# Reshaping a nanobody against a DUF1795 protein

A glutamate sits on a strand of the target, a DUF1795 domain-containing protein from Bacillaceae, bringing a negative charge to the edge of a largely hydrophobic patch. The binder is a nanobody that reaches this site mainly through its third binding loop, CDR3. All structures and binding effects described here are model predictions, not experimental findings.

Target sequence: MLDEVDRTNFNVLVESLPEEMTLDEYISLATSNTGFEYLSNENYTVDGQEWNEVVSLNHQEGTKLNQRTFMIGTDVYIFSYASLPENYDKHIEVFESITDSVAIQ

Starting nanobody: QVQLQESGGGLVQAGGSLRLSCAASGHTSSIPAIGWFRQAPGKEREFVGAIMWRGGSTSYADSVKDRFTISRDNAKNTVYLEMNNLKPEDTAVYYCAADRFSLGLLDVPGQYDYWGQGTQVTVSS

Predicted structure:
Amino acid sequence: MLDEVDRTNFNVLVESLPEEMTLDEYISLATSNTGFEYLSNENYTVDGQEWNEVVSLNHQEGTKLNQRTFMIGTDVYIFSYASLPENYDKHIEVFESITDSVAIQ
Amino acid sequence: QVQLQESGGGLVQAGGSLRLSCAASGHTSSIPAIGWFRQAPGKEREFVGAIMWRGGSTSYADSVKDRFTISRDNAKNTVYLEMNNLKPEDTAVYYCAADRFSLGLLDVPGQYDYWGQGTQVTVSS
Repeated sequence: MLDEVDRTNFNVLVESLPEEMTLDEYISLATSNTGFEYLSNENYTVDGQEWNEVVSLNHQEGTKLNQRTFMIGTDVYIFSYASLPENYDKHIEVFESITDSVAIQ
Repeated sequence: QVQLQESGGGLVQAGGSLRLSCAASGHTSSIPAIGWFRQAPGKEREFVGAIMWRGGSTSYADSVKDRFTISRDNAKNTVYLEMNNLKPEDTAVYYCAADRFSLGLLDVPGQYDYWGQGTQVTVSS
């Protein structure tokens, strides 16, 4: 019964776009129709690579998400952390450490 | 614009198998992913699984993992949902959907711009 409470997960996906677009254009389009509540949306740089971070609440599933994204050409690399809101702080630093350590090349 | 048409639904006994097809037509060169959803009477549309157009990686809902398989035939612009060991709770209308921009949220219906009309799957005991 209580073992199903921690729904924390992390995944990585690559989406290949049919045409070039900027990271800002992609994020704007991808976040515009989700029904989520967006708490923050910020670009940042790691080792010369531009990333975006969005933090959101998915009210339908009752989850809080952190998604960190960068693009190389038409390939979009999306790192997603999802948890119950009360569990968000438990593992978020691992997610941040992993994504901050991604080597591009 | 993209058009999607599901087929292959029907009545099947519990423990049986069905393969659903999702045929895509129109401007299909820009589809990054195809997702499968289902909706039982009185319930909200539920994610079943998805396949990325490039690379062919798949994702599944926990309730169908190890029983359902998604595959793609690039030459036919068709995605398949192979359902095995079907249970009465799998009874639903099954929809395929095409994503344009997902931010990796393959299980969020709002990320899908194009939807098929659905095909009924009924699993009897």

Residues are numbered sequentially along each chain, without an antibody numbering scheme. Each step changes the reference, meaning the best design so far.

## L106I

Leu106 in CDR3 rests against the target's Leu13. Swapping it for isoleucine leaves predicted binding about the same, and the starting design remains the reference. The variant's placement is uncertain, so its contacts cannot be interpreted.

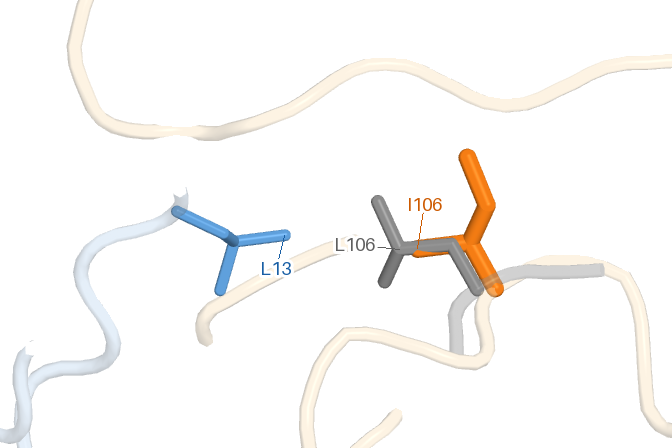
L106I near the target's Leu13, with the old side chain gray, the new one orange and target residues blue. Dashes in these pictures mark polar contacts in a single prediction; some don't hold up in repeat predictions, and the text doesn't count them.

## R100N

Arg100, also in CDR3, only grazes the target's Glu15. Asparagine here is predicted to improve binding, and R100N joins the reference. Asn100 is just as peripheral, and the binder's Gln111 loses touch with the target's Thr34. The contacts do not explain the gain, though a small polar residue may suit the loop's shape.

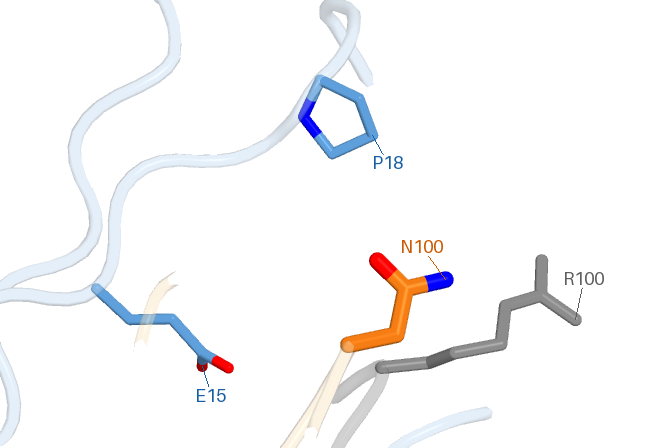
R100N with the target's Glu15 and Pro18.

## P32S and A33V

In CDR1, Pro32 lies against the target's Glu15, while Ala33 has no consistent contact. Changing them to serine and valine is predicted to stabilize the complex greatly, and both changes are carried forward.

Ser32 keeps the contact and adds a hydrogen bond to Glu15, which proline cannot donate. Val33 stays out of the interface. In CDR2, Met52 touches Glu15, and Arg54 gains a hydrogen bond to the target's Ser16 backbone and a contact with Pro18. The binder's Asp99 no longer sits close to the like charge of Glu15, although its Ser30 and Leu103 lose side-chain contacts with Pro18 and Tyr26, respectively. A friendlier setting for the glutamate is a plausible reason for the gain, but neither change can be credited alone.

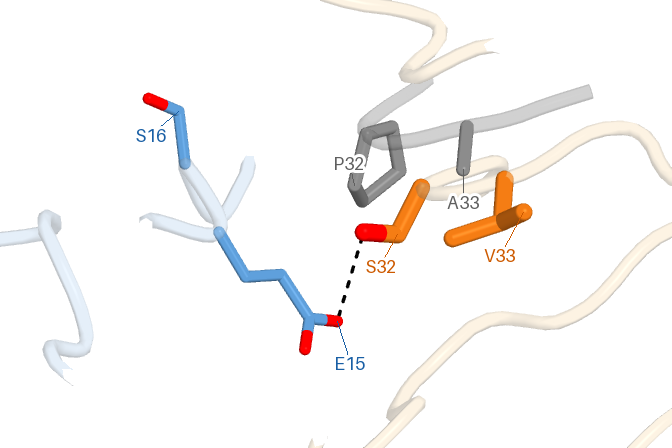
P32S and A33V with the target's Glu15 and Ser16.

## S102K

Ser102 in CDR3 hydrogen-bonds to the target's Glu15 through both backbone and side chain. Lysine, which offers an opposite charge, is predicted to impair binding severely. No reliable arrangement emerges for the complex. The long side chain probably cannot reproduce serine's short-range bonding.

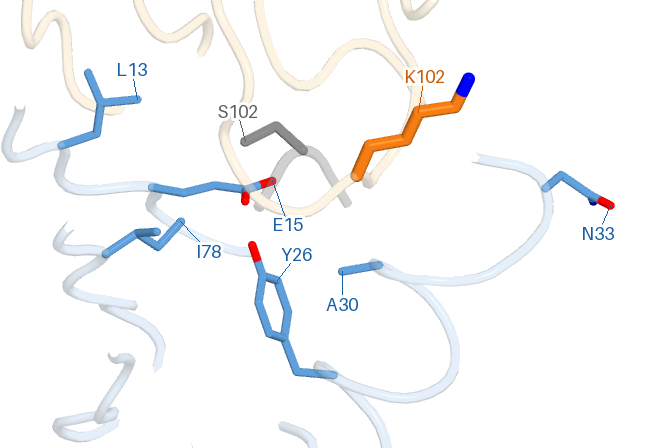
S102K with target residues including Leu13, Glu15 and Tyr26.

## S102R

Arginine next replaces the same serine, the CDR3 partner of the target's Glu15. The prediction is a strongly destabilized complex, so Ser102 stays. This variant cannot be placed with confidence either. Together, the lysine and arginine results suggest that fit matters more here than complementary charge.

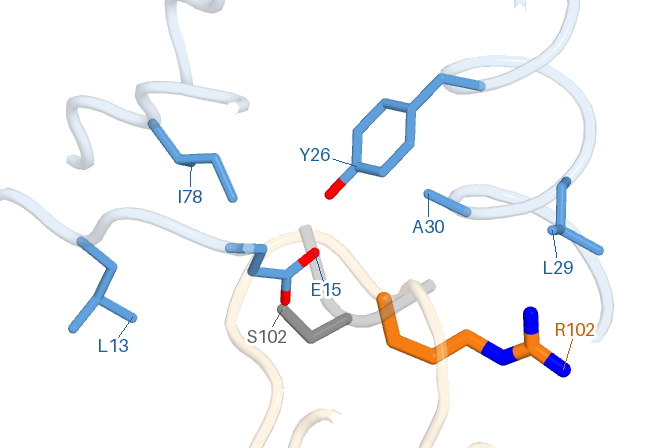
S102R with target residues including Glu15, Tyr26 and Leu29.

## L106I on the updated reference

Leu106 still touches the target's Leu13 when isoleucine is tried again, now alongside Ser32, Val33 and Asn100. This time the change is predicted to impair binding, and leucine is kept. Ile106 also reaches Leu13, so no lost contact accounts for the result. Its branch near the backbone may fit less well in this version of the nanobody, a reminder that a change's effect can depend on its background.

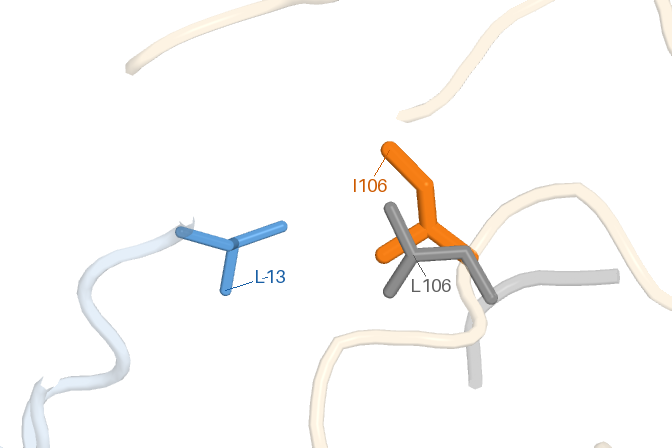
L106I in the updated reference, beside the target's Leu13.

## G104K and L105Y

Gly104 lightly brushes the target's Leu13 and Ile78, and Leu105 leans on its Phe36. Putting lysine and tyrosine at these CDR3 positions is predicted to destabilize the complex substantially. The variant has no dependable binding geometry. Added bulk may crowd the loop, or lysine may be unwelcome by a hydrophobic surface, but the effects cannot be separated.

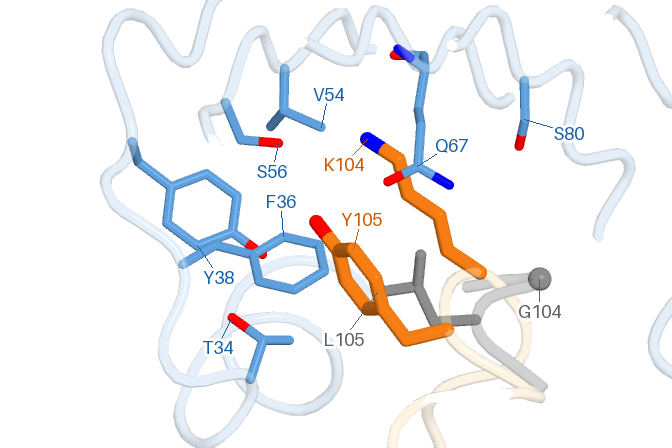
G104K and L105Y laid onto the earlier design's pose, with target residues including Thr34, Phe36 and Gln67.

## L105V

Here Leu105, the contact with the target's Phe36, changes alone to valine. A large impairment of binding is predicted. Val105 still meets Phe36 and also touches Thr34, while the binder's Leu103 loses its side-chain contact with the target's Gln67. A shorter side chain that branches close to the backbone may shift this part of the loop.

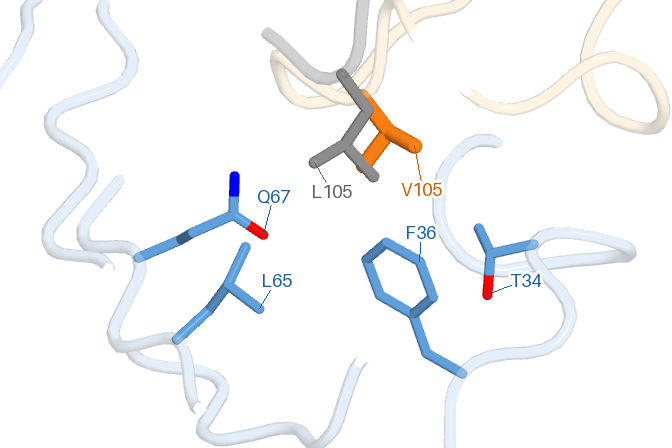
L105V with the target's Thr34, Phe36, Leu65 and Gln67.

## S29F and L106F

Ser29 in CDR1 skims the target's Pro18, and Leu106 contacts its Leu13. With phenylalanine at both positions, the complex is predicted to be far less stable, and the pair is dropped. How the variant would sit is unclear. Either ring could be hard to accommodate, and this step cannot say which.

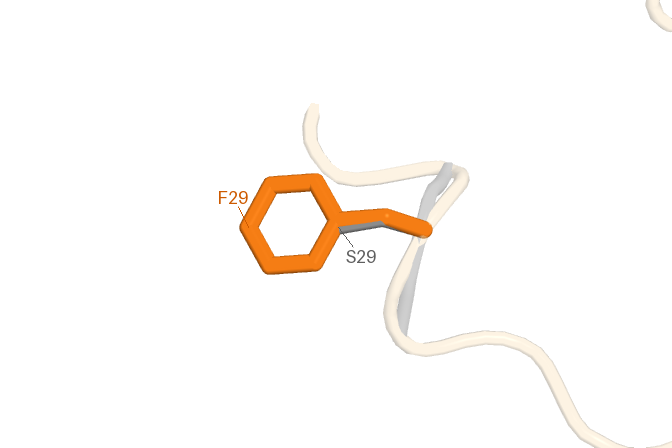
S29F from the S29F and L106F variant, laid onto the earlier design's pose, with no target residue close enough to draw.

## R54G

Arg54 in CDR2 lies along the target's Ser16 and Pro18 and hydrogen-bonds to the Ser16 backbone. Trimming it to glycine is predicted to impair binding sharply. Gly54 makes no lasting contact with the target. Arginine's value probably comes from its reach, which lets it cover surface and donate a hydrogen bond at once.

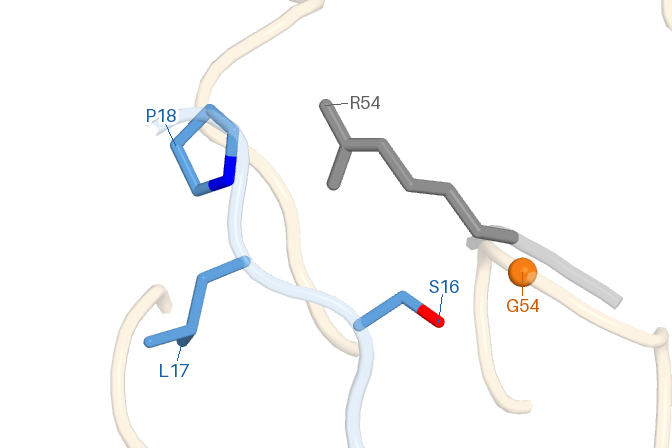
R54G with the target's Ser16, Leu17 and Pro18.

## L103V

Leu103 nestles among the target's Ala30, Gln67 and Ile78, and makes backbone-mediated hydrogen bonds with Tyr26 and Gln67. Valine is predicted to cause a major destabilization of the complex. The modelled position becomes unreliable. Valine may be too short to fill the space while the backbone holds its bonding position.

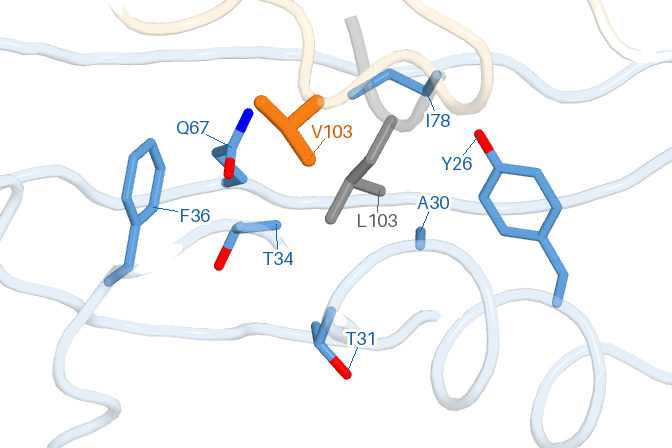
L103V with target residues including Tyr26, Ala30, Gln67 and Ile78.

## F101L

Phe101 in CDR3 sits in a hydrophobic pocket formed by the target's Leu17 and Met21 and the helical residues Tyr26, Leu29 and Ala30. Binding is predicted to be heavily impaired when leucine takes its place. No trustworthy structure results. Leucine is hydrophobic too, but it probably cannot match the broad, flat ring.

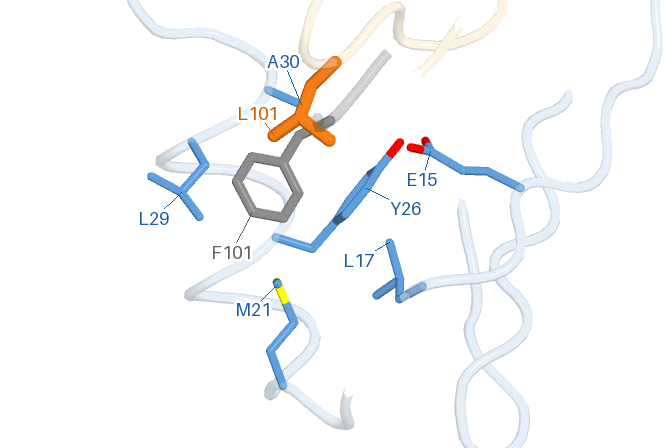
F101L with target residues including Leu17, Met21, Tyr26 and Leu29.

## M52N

Met52 in CDR2 spans the target's Leu13 and Glu15. Asparagine at this position is predicted to destabilize the complex greatly, leaving the reference unchanged. The binding mode is again uncertain. An amide could in principle bond to glutamate, but methionine's longer, nonpolar chain seems better suited to covering this strand.

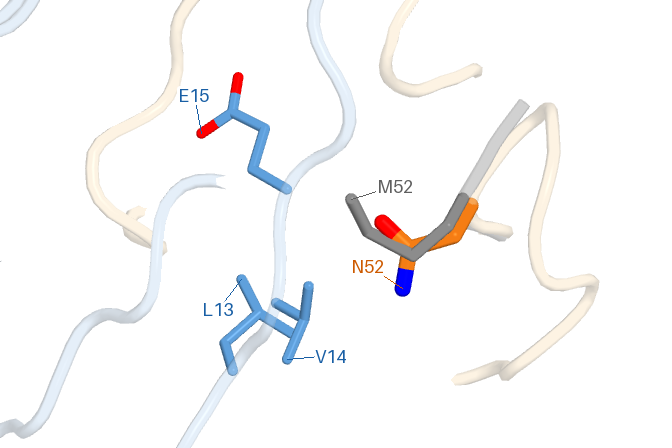
M52N with the target's Leu13, Val14 and Glu15.

## F101W

Tryptophan now replaces Phe101 in the pocket lined by the target's Leu17, Met21, Tyr26, Leu29 and Ala30. The larger ring is predicted to impair binding severely, and the complex cannot be modelled convincingly. Since both a smaller and a larger hydrophobic residue fare poorly, the pocket appears closely matched to phenylalanine.

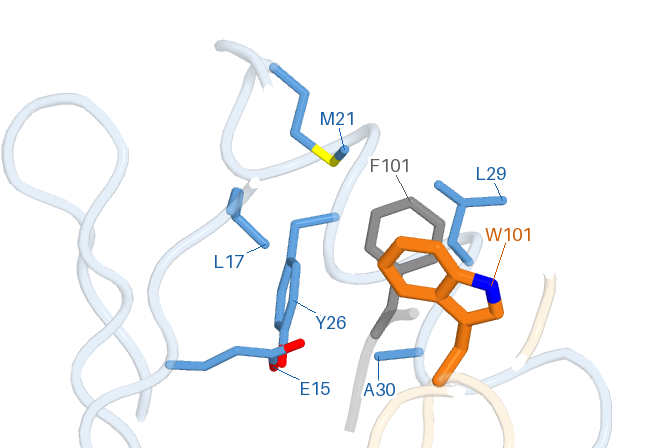
F101W with target residues including Leu17, Met21, Tyr26 and Ala30.

## L105I

Isoleucine replaces Leu105 against the target's Phe36, changing shape without changing size. Predicted stability of the complex falls steeply. Ile105 keeps the Phe36 contact, and the binder's Leu103 even gains one with the target's Tyr26, so the contacts do not explain the loss. Isoleucine and valine both branch next to the backbone, which this position may tolerate poorly.

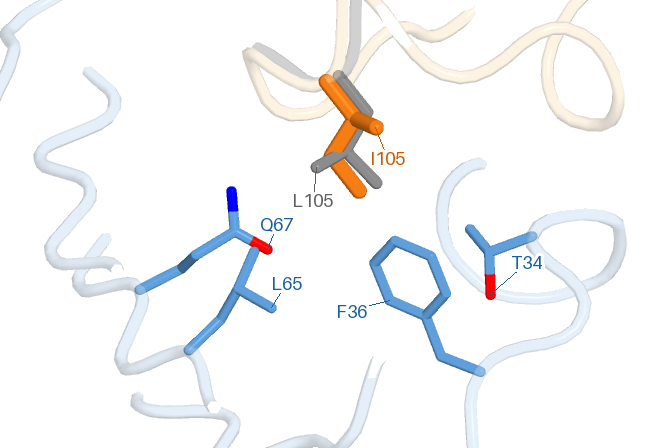
L105I with the target's Thr34, Phe36, Leu65 and Gln67.

## V108Y

Val108 in CDR3 also touches the target's Phe36. Exchanging it for tyrosine is predicted to destabilize the complex considerably, so valine stays. Tyr108 retains that contact, reaches Thr34 and hydrogen-bonds to its backbone. These additions leave the result unexplained, though accommodating the ring might strain the loop.

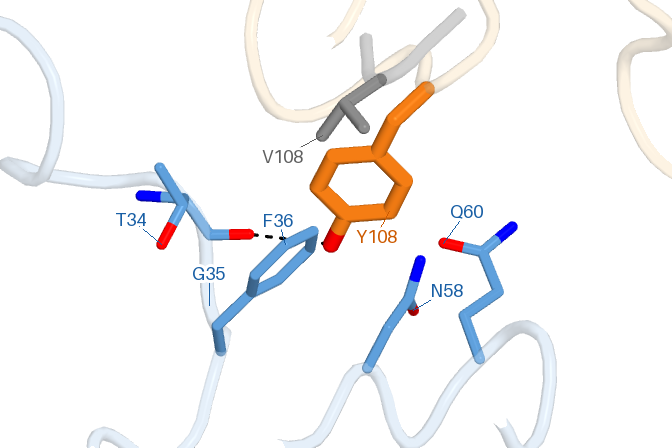
V108Y with target residues including Thr34, Gly35 and Phe36.

## G110R

Gly110, late in CDR3, has only fleeting contact with the target's Asn33 in the reference. Arginine here is predicted to stabilize the complex, and G110R is carried forward.

Arg110 hydrogen-bonds to the Asn33 backbone and lies across Thr34 and Gly35. The binder's Leu103 also gains a backbone hydrogen bond to the target's Glu15 and a contact with Thr69. This target loop probably has room for a long donor side chain, which covers surface that glycine leaves bare.

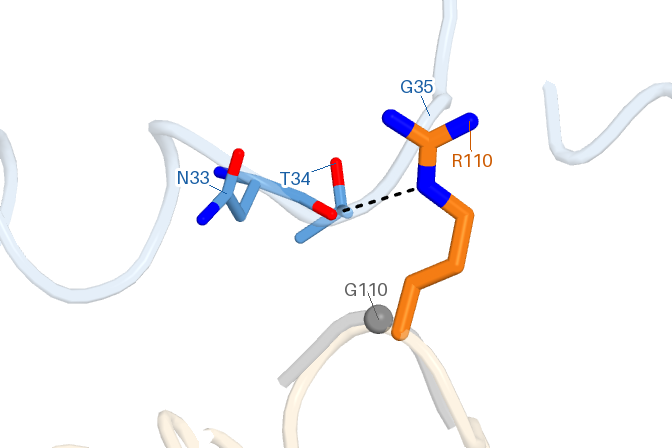
G110R with the target's Asn33, Thr34 and Gly35.

## L106R

Arginine is next tried in place of Leu106, the neighbor of the target's Leu13. The change is predicted to impair binding drastically and is not kept. The nanobody finds no well-defined placement. Given the earlier isoleucine results, this spot seems to prefer leucine's shape, and a charge against a hydrophobic side chain probably adds a further cost.

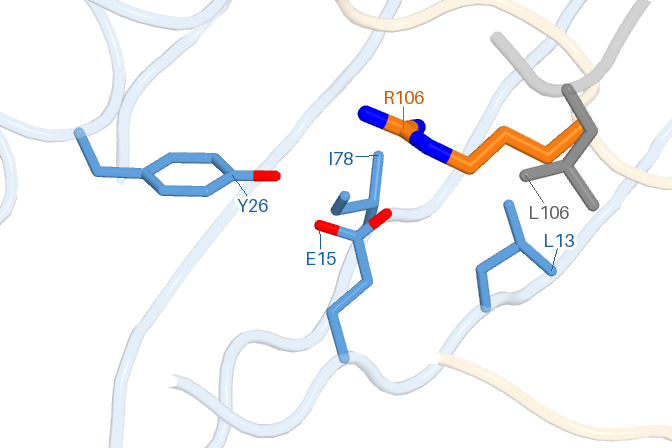
L106R with the target's Leu13, Glu15, Tyr26 and Ile78.

## N100L

Asn100 makes only marginal contact with the target's Glu15 and Leu17. With leucine, binding is predicted to be impaired, so asparagine remains. Leu100 just grazes Glu15, and the binder's Arg54 loses a contact with the target's Leu17. Asparagine outperforms both arginine and leucine here, perhaps through loop shape, since none of them engages the target much.

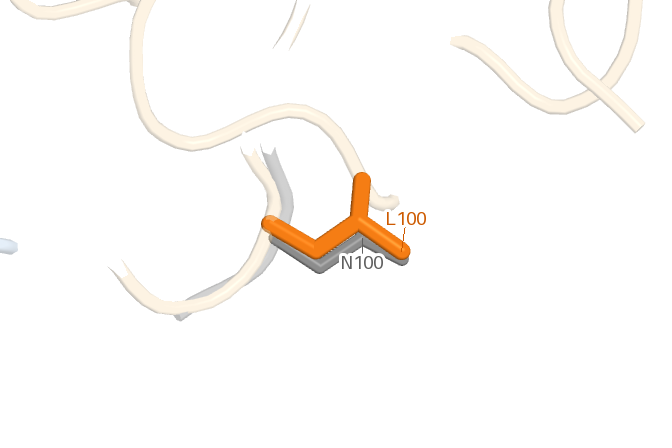
N100L, with no target residue close enough to draw.

## The resulting design

The best design carries P32S, A33V, R100N and G110R. It is predicted to bind far better than the starting nanobody, and its interface is modelled with confidence.

Final nanobody: QVQLQESGGGLVQAGGSLRLSCAASGHTSSISVIGWFRQAPGKEREFVGAIMWRGGSTSYADSVKDRFTISRDNAKNTVYLEMNNLKPEDTAVYYCAADNFSLGLLDVPRQYDYWGQGTQVTVSS

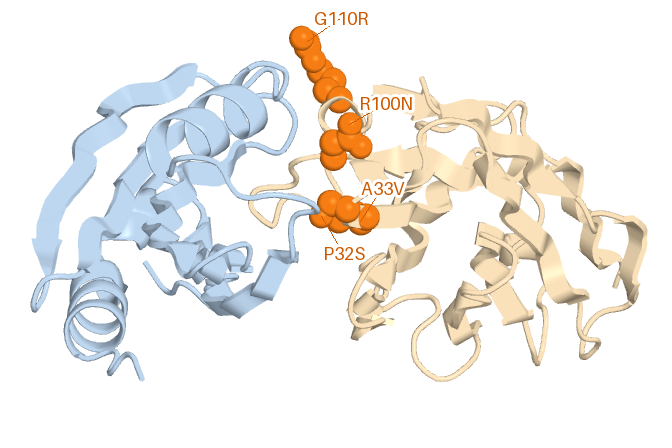
The whole final complex, with the target pale blue, the binder pale orange and side chains that differ from the start as orange spheres.

## What this target wants

The predictions favor a closely fitted hydrophobic core in CDR3. Phe101 fills the pocket between the target's Leu17, Met21 and neighboring helix, while Leu103 sits among Ala30, Gln67, Thr69 and Ile78. Leu105 and Val108 cover the target's Phe36, and Leu106 and Met52 cover its Leu13.

Around the target's Glu15, they favor small, neutral hydrogen-bond donors: Ser102 and Ser32, the latter tested only together with Val33. At the rim, long donors suit the target's backbone, with Arg54 reaching Ser16, Arg110 reaching Asn33 and Gln111 reaching Ala30. Asparagine is the preferred residue of those tried at position 100.

The predictions argue against long positive side chains at binder positions 102 and 106, resizing Phe101, trimming Met52 or Arg54, and tyrosine at 108. They also disfavor swapping the leucines at 103, 105 and 106 for residues that branch near the backbone. In this core, matching the shape appears to matter as much as being hydrophobic.